The target was a bacterial malate dehydrogenase: MRKKISIIGAGNVGASTAQLIAQAGFADIVLFDIAEGMPQGKALDIAEACPLWNSPSSVKGTNNYADTKGSDIVLITAGFPRKPNMSRDDLLHANAEVIRAAAGAIAKTSPKAVIIVVTNPMDVMAQLAWKTTGFPYTRVMGMGGILDSSRLRTFLAWELNISPEDIEAIVLGGHGDQMVPLPRFTTAKGIPVTELLKPKTIESLIHRTRSGGAEIVSLLKSGSAYYAPSAAAFQMIKAIALDEKRMLPCAAYLNGEYGIKDVYLGVPVVLGKDGVEKIVEVKLTKEEKAQLKESCSSVKKLIKKLLI

The starting design was a 70-residue helical minibinder: DDDERARRKRLQAILKKIAKQNKEEGDDELYRQALEFLIELSKGSDDPEDRKVYKEAKKELKELREEMAF

A model of the two together, with the target as the first chain:
Amino acid sequence: MRKKISIIGAGNVGASTAQLIAQAGFADIVLFDIAEGMPQGKALDIAEACPLWNSPSSVKGTNNYADTKGSDIVLITAGFPRKPNMSRDDLLHANAEVIRAAAGAIAKTSPKAVIIVVTNPMDVMAQLAWKTTGFPYTRVMGMGGILDSSRLRTFLAWELNISPEDIEAIVLGGHGDQMVPLPRFTTAKGIPVTELLKPKTIESLIHRTRSGGAEIVSLLKSGSAYYAPSAAAFQMIKAIALDEKRMLPCAAYLNGEYGIKDVYLGVPVVLGKDGVEKIVEVKLTKEEKAQLKESCSSVKKLIKKLLI
Amino acid sequence: DDDERARRKRLQAILKKIAKQNKEEGDDELYRQALEFLIELSKGSDDPEDRKVYKEAKKELKELREEMAF
Repeated sequence: MRKKISIIGAGNVGASTAQLIAQAGFADIVLFDIAEGMPQGKALDIAEACPLWNSPSSVKGTNNYADTKGSDIVLITAGFPRKPNMSRDDLLHANAEVIRAAAGAIAKTSPKAVIIVVTNPMDVMAQLAWKTTGFPYTRVMGMGGILDSSRLRTFLAWELNISPEDIEAIVLGGHGDQMVPLPRFTTAKGIPVTELLKPKTIESLIHRTRSGGAEIVSLLKSGSAYYAPSAAAFQMIKAIALDEKRMLPCAAYLNGEYGIKDVYLGVPVVLGKDGVEKIVEVKLTKEEKAQLKESCSSVKKLIKKLLI
Repeated sequence: DDDERARRKRLQAILKKIAKQNKEEGDDELYRQALEFLIELSKGSDDPEDRKVYKEAKKELKELREEMAF
């Protein structure tokens, strides 16, 4: 039987991720949103494309969590995006309620599911989802590092004038401004980028990566990125659904790894059918450790504000 | 330690603020999303204040849908 994947939030990221799954054809999709009609319309549109993709996937839109019953994987992307005019505390609390509602419902309908959280601030929202469900922490994770590293890979590929396929990059830490890129582990076909580019150039590309989402928002004028975020979520979903054992950077619960406890934070993990099957500990320099600790502190402040 | 009612009232205030800000900026999608959440949060309550929030959010959503149809 095909895997069942439920997507909570039928905005641009959720719907685009549903399309990628349907096009790939390895799973059936439930697209959920509280907005009556909207998930149904988007799901119907995607379903009508399945014959063109030669895809056996079913795509169902719903306003009812009951339709998510028995999901193998749940993606939570519902919530409000960050905008300059919105209070960070208001956004935090509004999105926390979105997560409590979604995770609470999923704990009832899909008690064996693996949960991927996209809702921002992603690291603390993943932790809130974990606390809300009571699931093993290996079955709750957040999407961040895959997107962050993909942006860096893109910029490096352009700078080197080579295929993005040939760049590997690792980004740790909290998603966004507090990310910790690791140039020492960033390569073009195994060749460290530190041998291919000047340090100042690498620093410039890292800076661009930290503001990657903001750059896209500025250019769009309204709305936010969803093509790369949905591709990043899709990669995680595929790795889990197909038991690929992919080594990917994403937010996982740390219980001593990197000298860090009691927080979800971006690290390299192995993703397979059981979720986070292994956390990969890389040896960090003193500076990298300090950056990661600072990133951890930032996430823990948000955990405190939510009293979790 | 806060009770469920106090927490719901704070969230309603936050969502009203989000709705107002996005309405003023002309971001109809986020304005709609905030209204949908207000309706969901307030639906089915016997509290007169919640019923008022529900009715006002439904009215604003109806007006938004009519505006978007033009």

The site on the target combined a loop running through Gly79, Phe80, Pro81, Lys83, Asn85 and Met86, a helix bearing Asp90, Ala94, Glu97, Val98, Arg100 and Ala101, and a neighbouring loop with Ile34 and Ala35. The binder faced it with its first two helices. All structures here were modelled, and every statement about binding is a prediction from those models rather than a measurement.

## Candidate 1

We began with I18E, N22S and L30A. The binder's Ile18 had rested on the target's Phe80 and Met86, Asn22 had hydrogen-bonded to target Lys83, and Leu30 had leaned on target Pro81 and Lys83.

Predicted engagement with the target faded sharply, so the starting design stayed. No reliable pose emerged. A charge beside nonpolar groups may have been costly, though the three effects could not be separated.

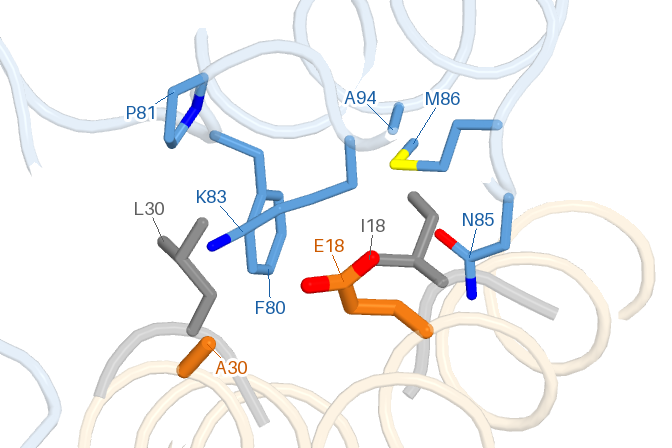
I18E and L30A near target Phe80, Lys83 and Met86, with old side chains gray, new ones orange and target residues blue. The close-ups each come from a single predicted structure, whose polar contacts are dashed; some don't hold up in repeat predictions, and the text doesn't count them.

## Candidate 2

Next came R7K, L11Y and I14L, all on the first helix. Arg7 had formed a salt bridge with target Glu97, Leu11 had touched that same glutamate, and Ile14 had lain against target Asp90.

Set against the best design so far, this was a far weaker predicted binder, and it was dropped. The model could not place it confidently. Perhaps the altered side-chain shapes fitted the target's helix poorly.

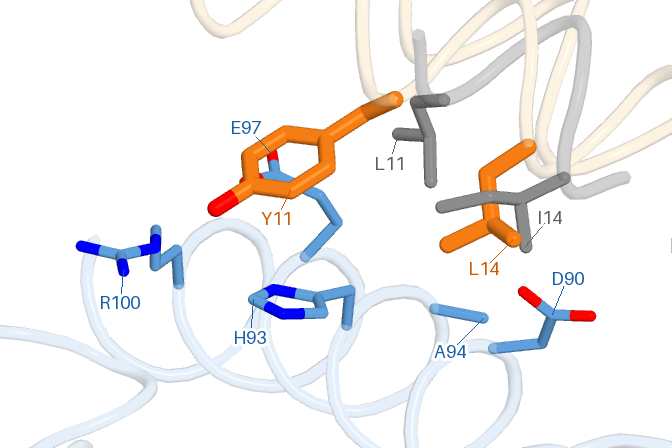
I14L and L11Y near target Asp90, Ala94 and Glu97.

## Candidate 3

This candidate combined K17R, N22F and F37Y. Lys17 had paired with target Asp90, Asn22 had bonded to target Lys83, and Phe37 had contacted target Ile34, Phe80, Glu97 and Val98.

The modelled complex seemed more tightly bound, and all three substitutions were carried forward. Arg17 kept the salt bridge, Phe22 settled on target Phe80 and Met86, and Tyr37 kept the old contacts except Glu97. Added nonpolar packing may have outweighed lost polar links, including those of binder Glu25, but no single substitution could be credited.

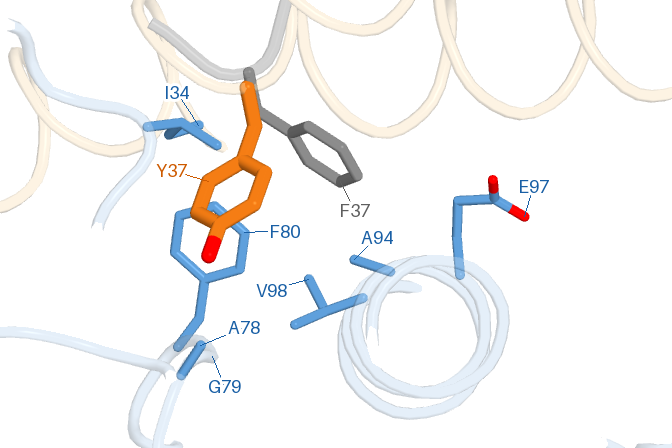
F37Y among target Ile34, Gly79, Phe80 and Val98.

## Candidate 4

Then came I14F, I18R and A34G. Ile14 had touched target Asp90, Ile18 target Phe80 and Asp90, and the binder's Ala34 target Phe80.

Predicted affinity fell steeply, and none was kept. With no dependable pose, I could only suspect crowding by the larger side chains, or a helix loosened by glycine.

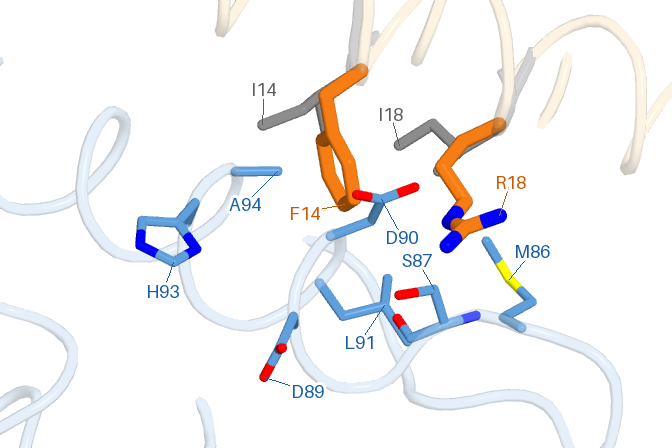
I18R and I14F, laid onto the earlier design's pose, near target Met86 and Asp90.

## Candidate 5

D27A changed the loop between the binder's first two helices, where Asp27 had formed a salt bridge with target Lys83.

Engagement with the target likely dropped a long way, so Asp27 stayed. Alanine made no lasting contact, and binder Gln21 lost its hydrogen bond to the backbone of target Asn85. The charge pair probably anchored this end of the interface.

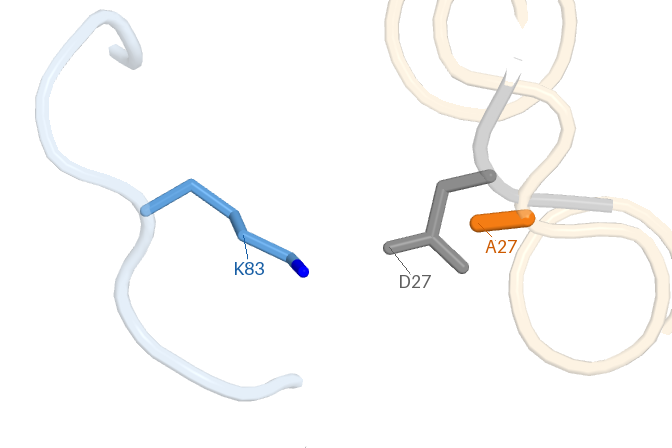
D27A beside target Lys83.

## Candidate 6

L41F altered the second helix, where Leu41 had made no consistent contact with the target.

The variant was a stronger predicted binder and became the best design so far. Phe41 lay against target Glu97, Val98 and Ala101. Its broad ring apparently covered a largely nonpolar patch that leucine had left unused.

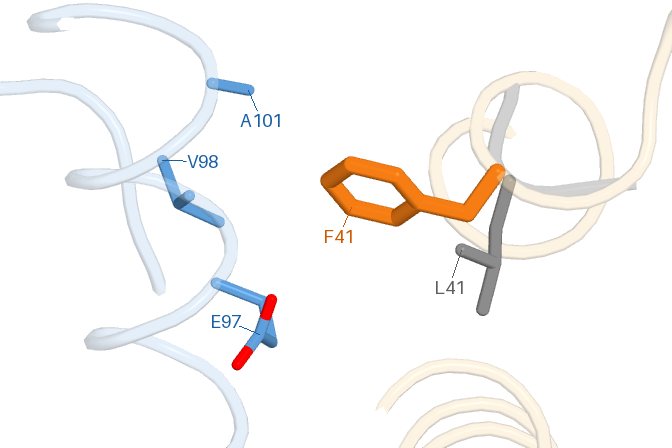
L41F beside target Glu97, Val98 and Ala101.

## Candidate 7

I14Q, A34K and F41Q came together. Ile14 had rested on target Asp90, Ala34 on target Phe80, and Phe41 on target Glu97, Val98 and Ala101.

The complex was predicted to be far more loosely bound, and we kept the previous design. No trustworthy pose was found. Polar groups at three packing positions plausibly cost more to strip of water than they repaid.

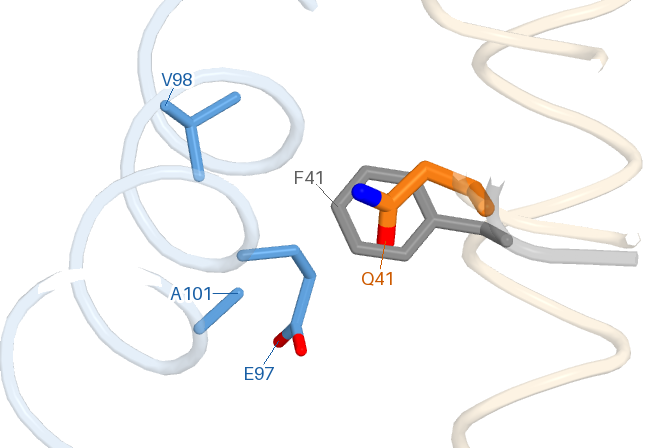
F41Q, laid onto the earlier design's pose, near target Glu97, Val98 and Ala101.

## Candidate 8

Here the substitutions were R7K, L11A and F22Y. Arg7 had paired with target Glu97 while sitting near target Arg100, Leu11 had touched Glu97, and Phe22 had covered target Phe80, Lys83 and Met86.

Computed affinity decreased, and the set was discarded. Ala11 and Tyr22 retained their partners, but Lys7 lost the salt bridge while staying near the target's positively charged Arg100. Binder Phe41 also left target Ala101. Repulsion without a compensating charge pair may have contributed.

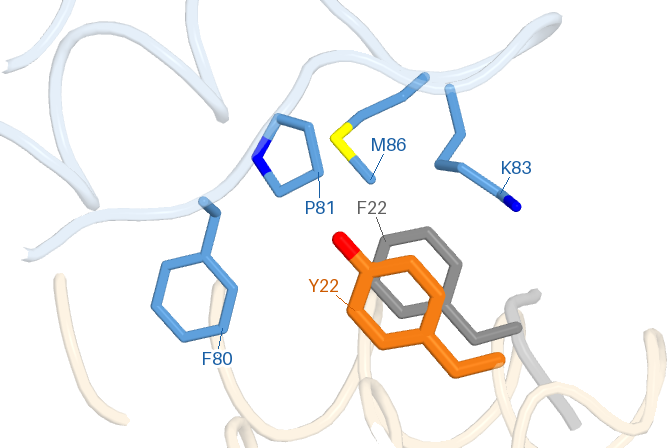
F22Y beside target Phe80, Lys83 and Met86.

## Candidate 9

Q33N shortened a side chain that had hydrogen-bonded to the backbone of target Gly79 and touched target Phe80.

Engagement with the target likely remained steady, and Gln33 was retained. Asparagine made both contacts, suggesting that either amide could reach, although binder Phe22 and Leu30 lost a little packing.

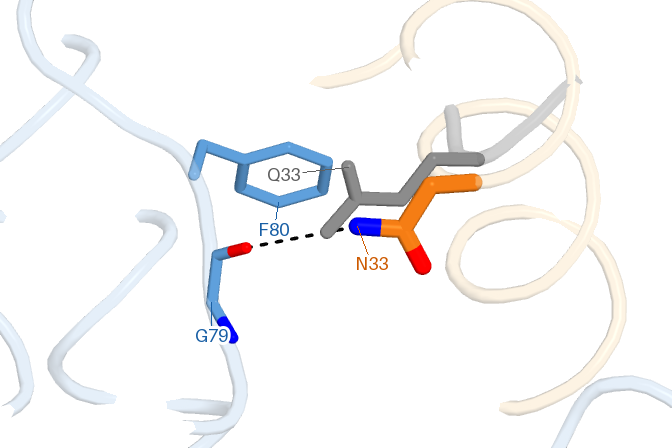
Q33N beside target Gly79 and Phe80.

## Candidate 10

R7N, L15F and Y37L followed. Arg7 had paired with target Glu97, Leu15 had touched target Phe80, and Tyr37 had contacted target Ile34, Phe80 and Val98.

This was a much weaker predicted binder than the best design so far, which stood. Phe15 added target Ala94 and Leu37 kept the same partners, but Asn7 lost touch with the target, and binder Phe41 slipped off target Val98. The missing salt bridge was one possible cause among several.

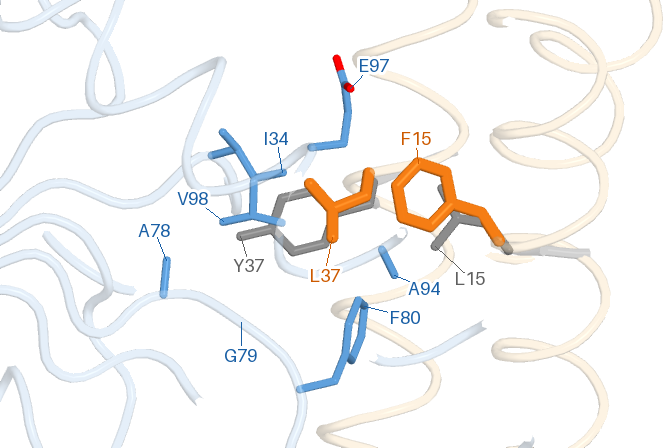
Y37L and L15F near target Ile34, Phe80, Ala94 and Val98.

## Candidate 11

F41M replaced the ring lying on target Glu97, Val98 and Ala101 with a flexible chain.

The modelled complex seemed far looser, so Phe41 stayed. Methionine, like the original leucine, found no stable contact, and binder Leu30 and Glu40 lost packing too. A regained salt bridge from binder Glu25 to target Lys83 did not compensate. The patch apparently needed the ring's shape as well as nonpolar character.

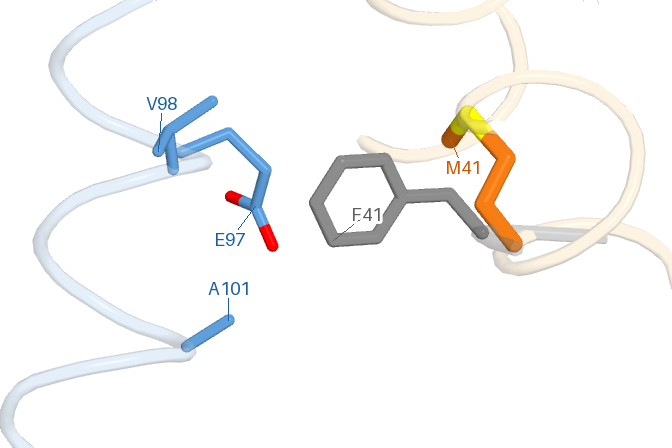
F41M near target Glu97, Val98 and Ala101.

## Candidate 12

L15K put a charge where Leu15 had packed against target Phe80.

Predicted affinity decreased greatly, and leucine was kept. Lys15 paired with target Glu97, while binder Arg7 lost its own bridge to that residue and Phe41 left target Val98 and Ala101. Binder Tyr37 gained a bond to target Gly79, but the lysine seemingly just displaced an existing charge pair at the expense of nonpolar packing.

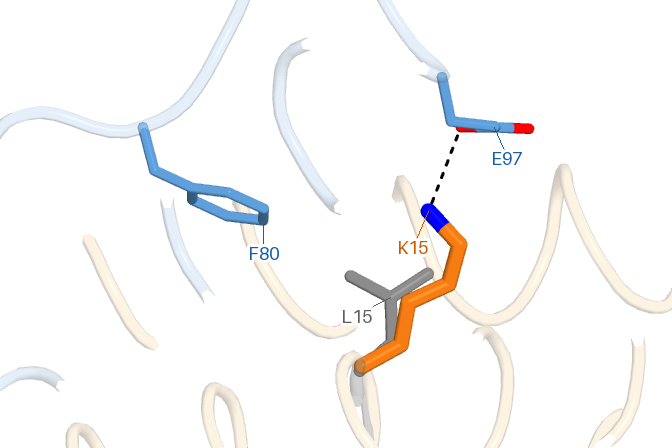
L15K between target Phe80 and Glu97.

## Candidate 13

This candidate carried R17V, A34R and E36L. Arg17 had paired with target Asp90, Ala34 had touched target Phe80, and the binder's Glu36 had rested on target Ile34 and Ala35.

Predicted engagement faded severely, and nothing was carried forward. The pose was again uncertain. Valine could not form the salt bridge, and arginine may have been too large for alanine's place.

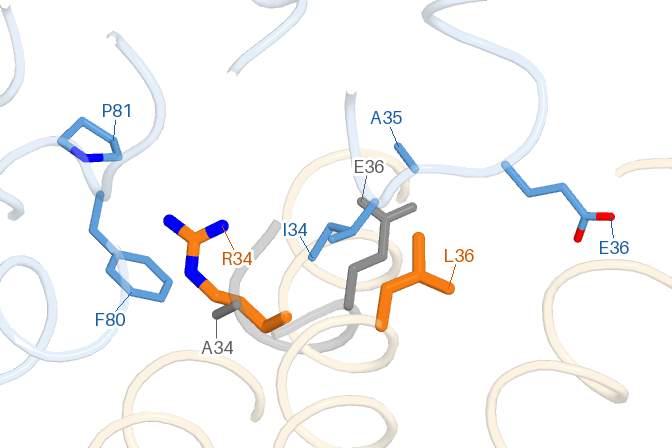
E36L and A34R near target Ile34, Ala35 and Phe80.

## Candidate 14

Q21I, L30T and E67K spanned all three helices. Gln21 had bonded to the backbone of target Asn85, Leu30 had touched target Pro81 and Lys83, and Glu67 had no regular target partner.

The variant was predicted to bind more strongly, and became the best design so far. Thr30 hydrogen-bonded to target Lys83, and binder Tyr37 to the backbone of target Gly79. Ile21 only grazed target Asn85, Lys67 made no lasting contact, and Phe22 left target Phe80. The new hydrogen bonds may have helped, though no substitution was tested alone.

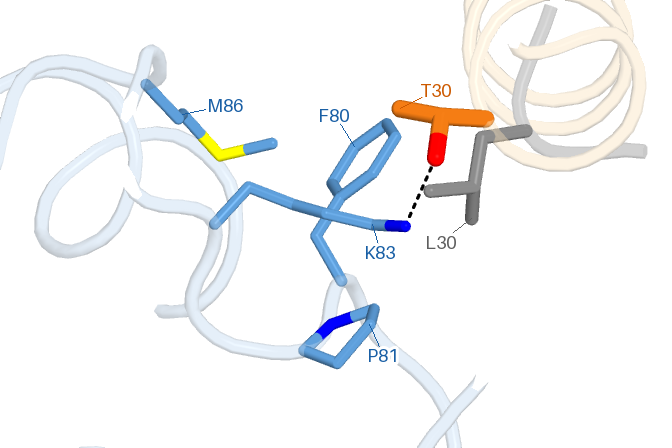
L30T near target Pro81 and Lys83.

## Candidate 15

Q12I, E36T and G44D came next. The binder's Glu36 had lain on target Ile34 and Ala35, while Gln12 and Gly44 had no persistent contacts.

The modelled complex seemed more loosely bound, and the set was dropped. Thr36 touched only target Ile34, and Ile12 and Asp44 found no partners. Binder Ile21 gained packing, but Arg7 lost its bridge to target Glu97. That loss may have mattered, though the contacts did not explain how it arose.

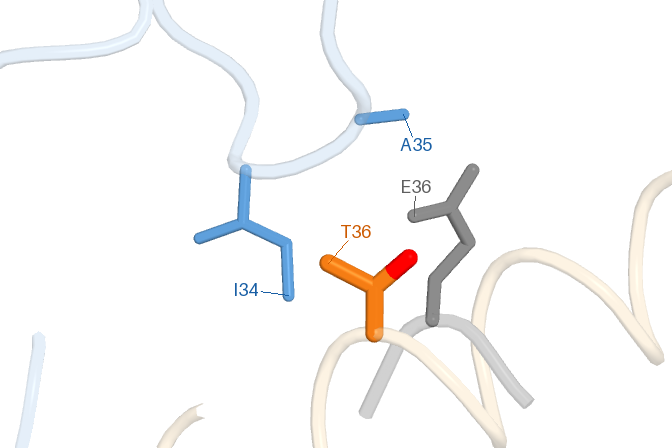
E36T beside target Ile34 and Ala35.

## What the target wanted

Candidate 14 was the overall best, carrying K17R, Q21I, N22F, L30T, F37Y, L41F and E67K. It had a confidently modelled interface and far better predicted binding than the start.

Its sequence was: DDDERARRKRLQAILKRIAKIFKEEGDDETYRQALEYLIEFSKGSDDPEDRKVYKEAKKELKELREKMAF

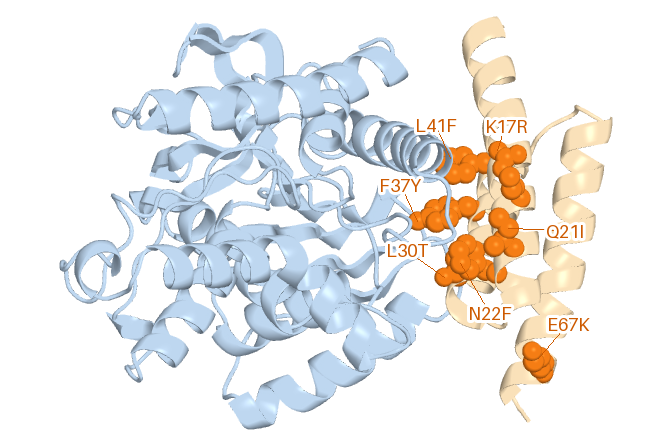
The final complex, with the target pale blue, the binder pale orange and side chains that differ from the start as orange spheres.

The predictions favored a nonpolar core around the target's Phe80, built from binder Leu15, Ile18, Ala34 and Tyr37, with Phe22 on target Met86 and Phe41 on target Val98 and Ala101. Around that core they favored charge pairs: binder Asp27 with target Lys83, Arg7 with target Glu97, and Arg17 with target Asp90. Hydrogen bonds came from Thr30 to target Lys83, and from Tyr37 and either amide at position 33 to the backbone of target Gly79.

Single substitutions gave the clearest support to Leu15, Asp27 and Phe41. The predictions argued against a charge at binder position 15, losing the acid at 27, or giving up the ring at 41. More tentatively, since these changes came in groups, they also disfavored charging position 18 or replacing Arg7, Ile14 or Ala34.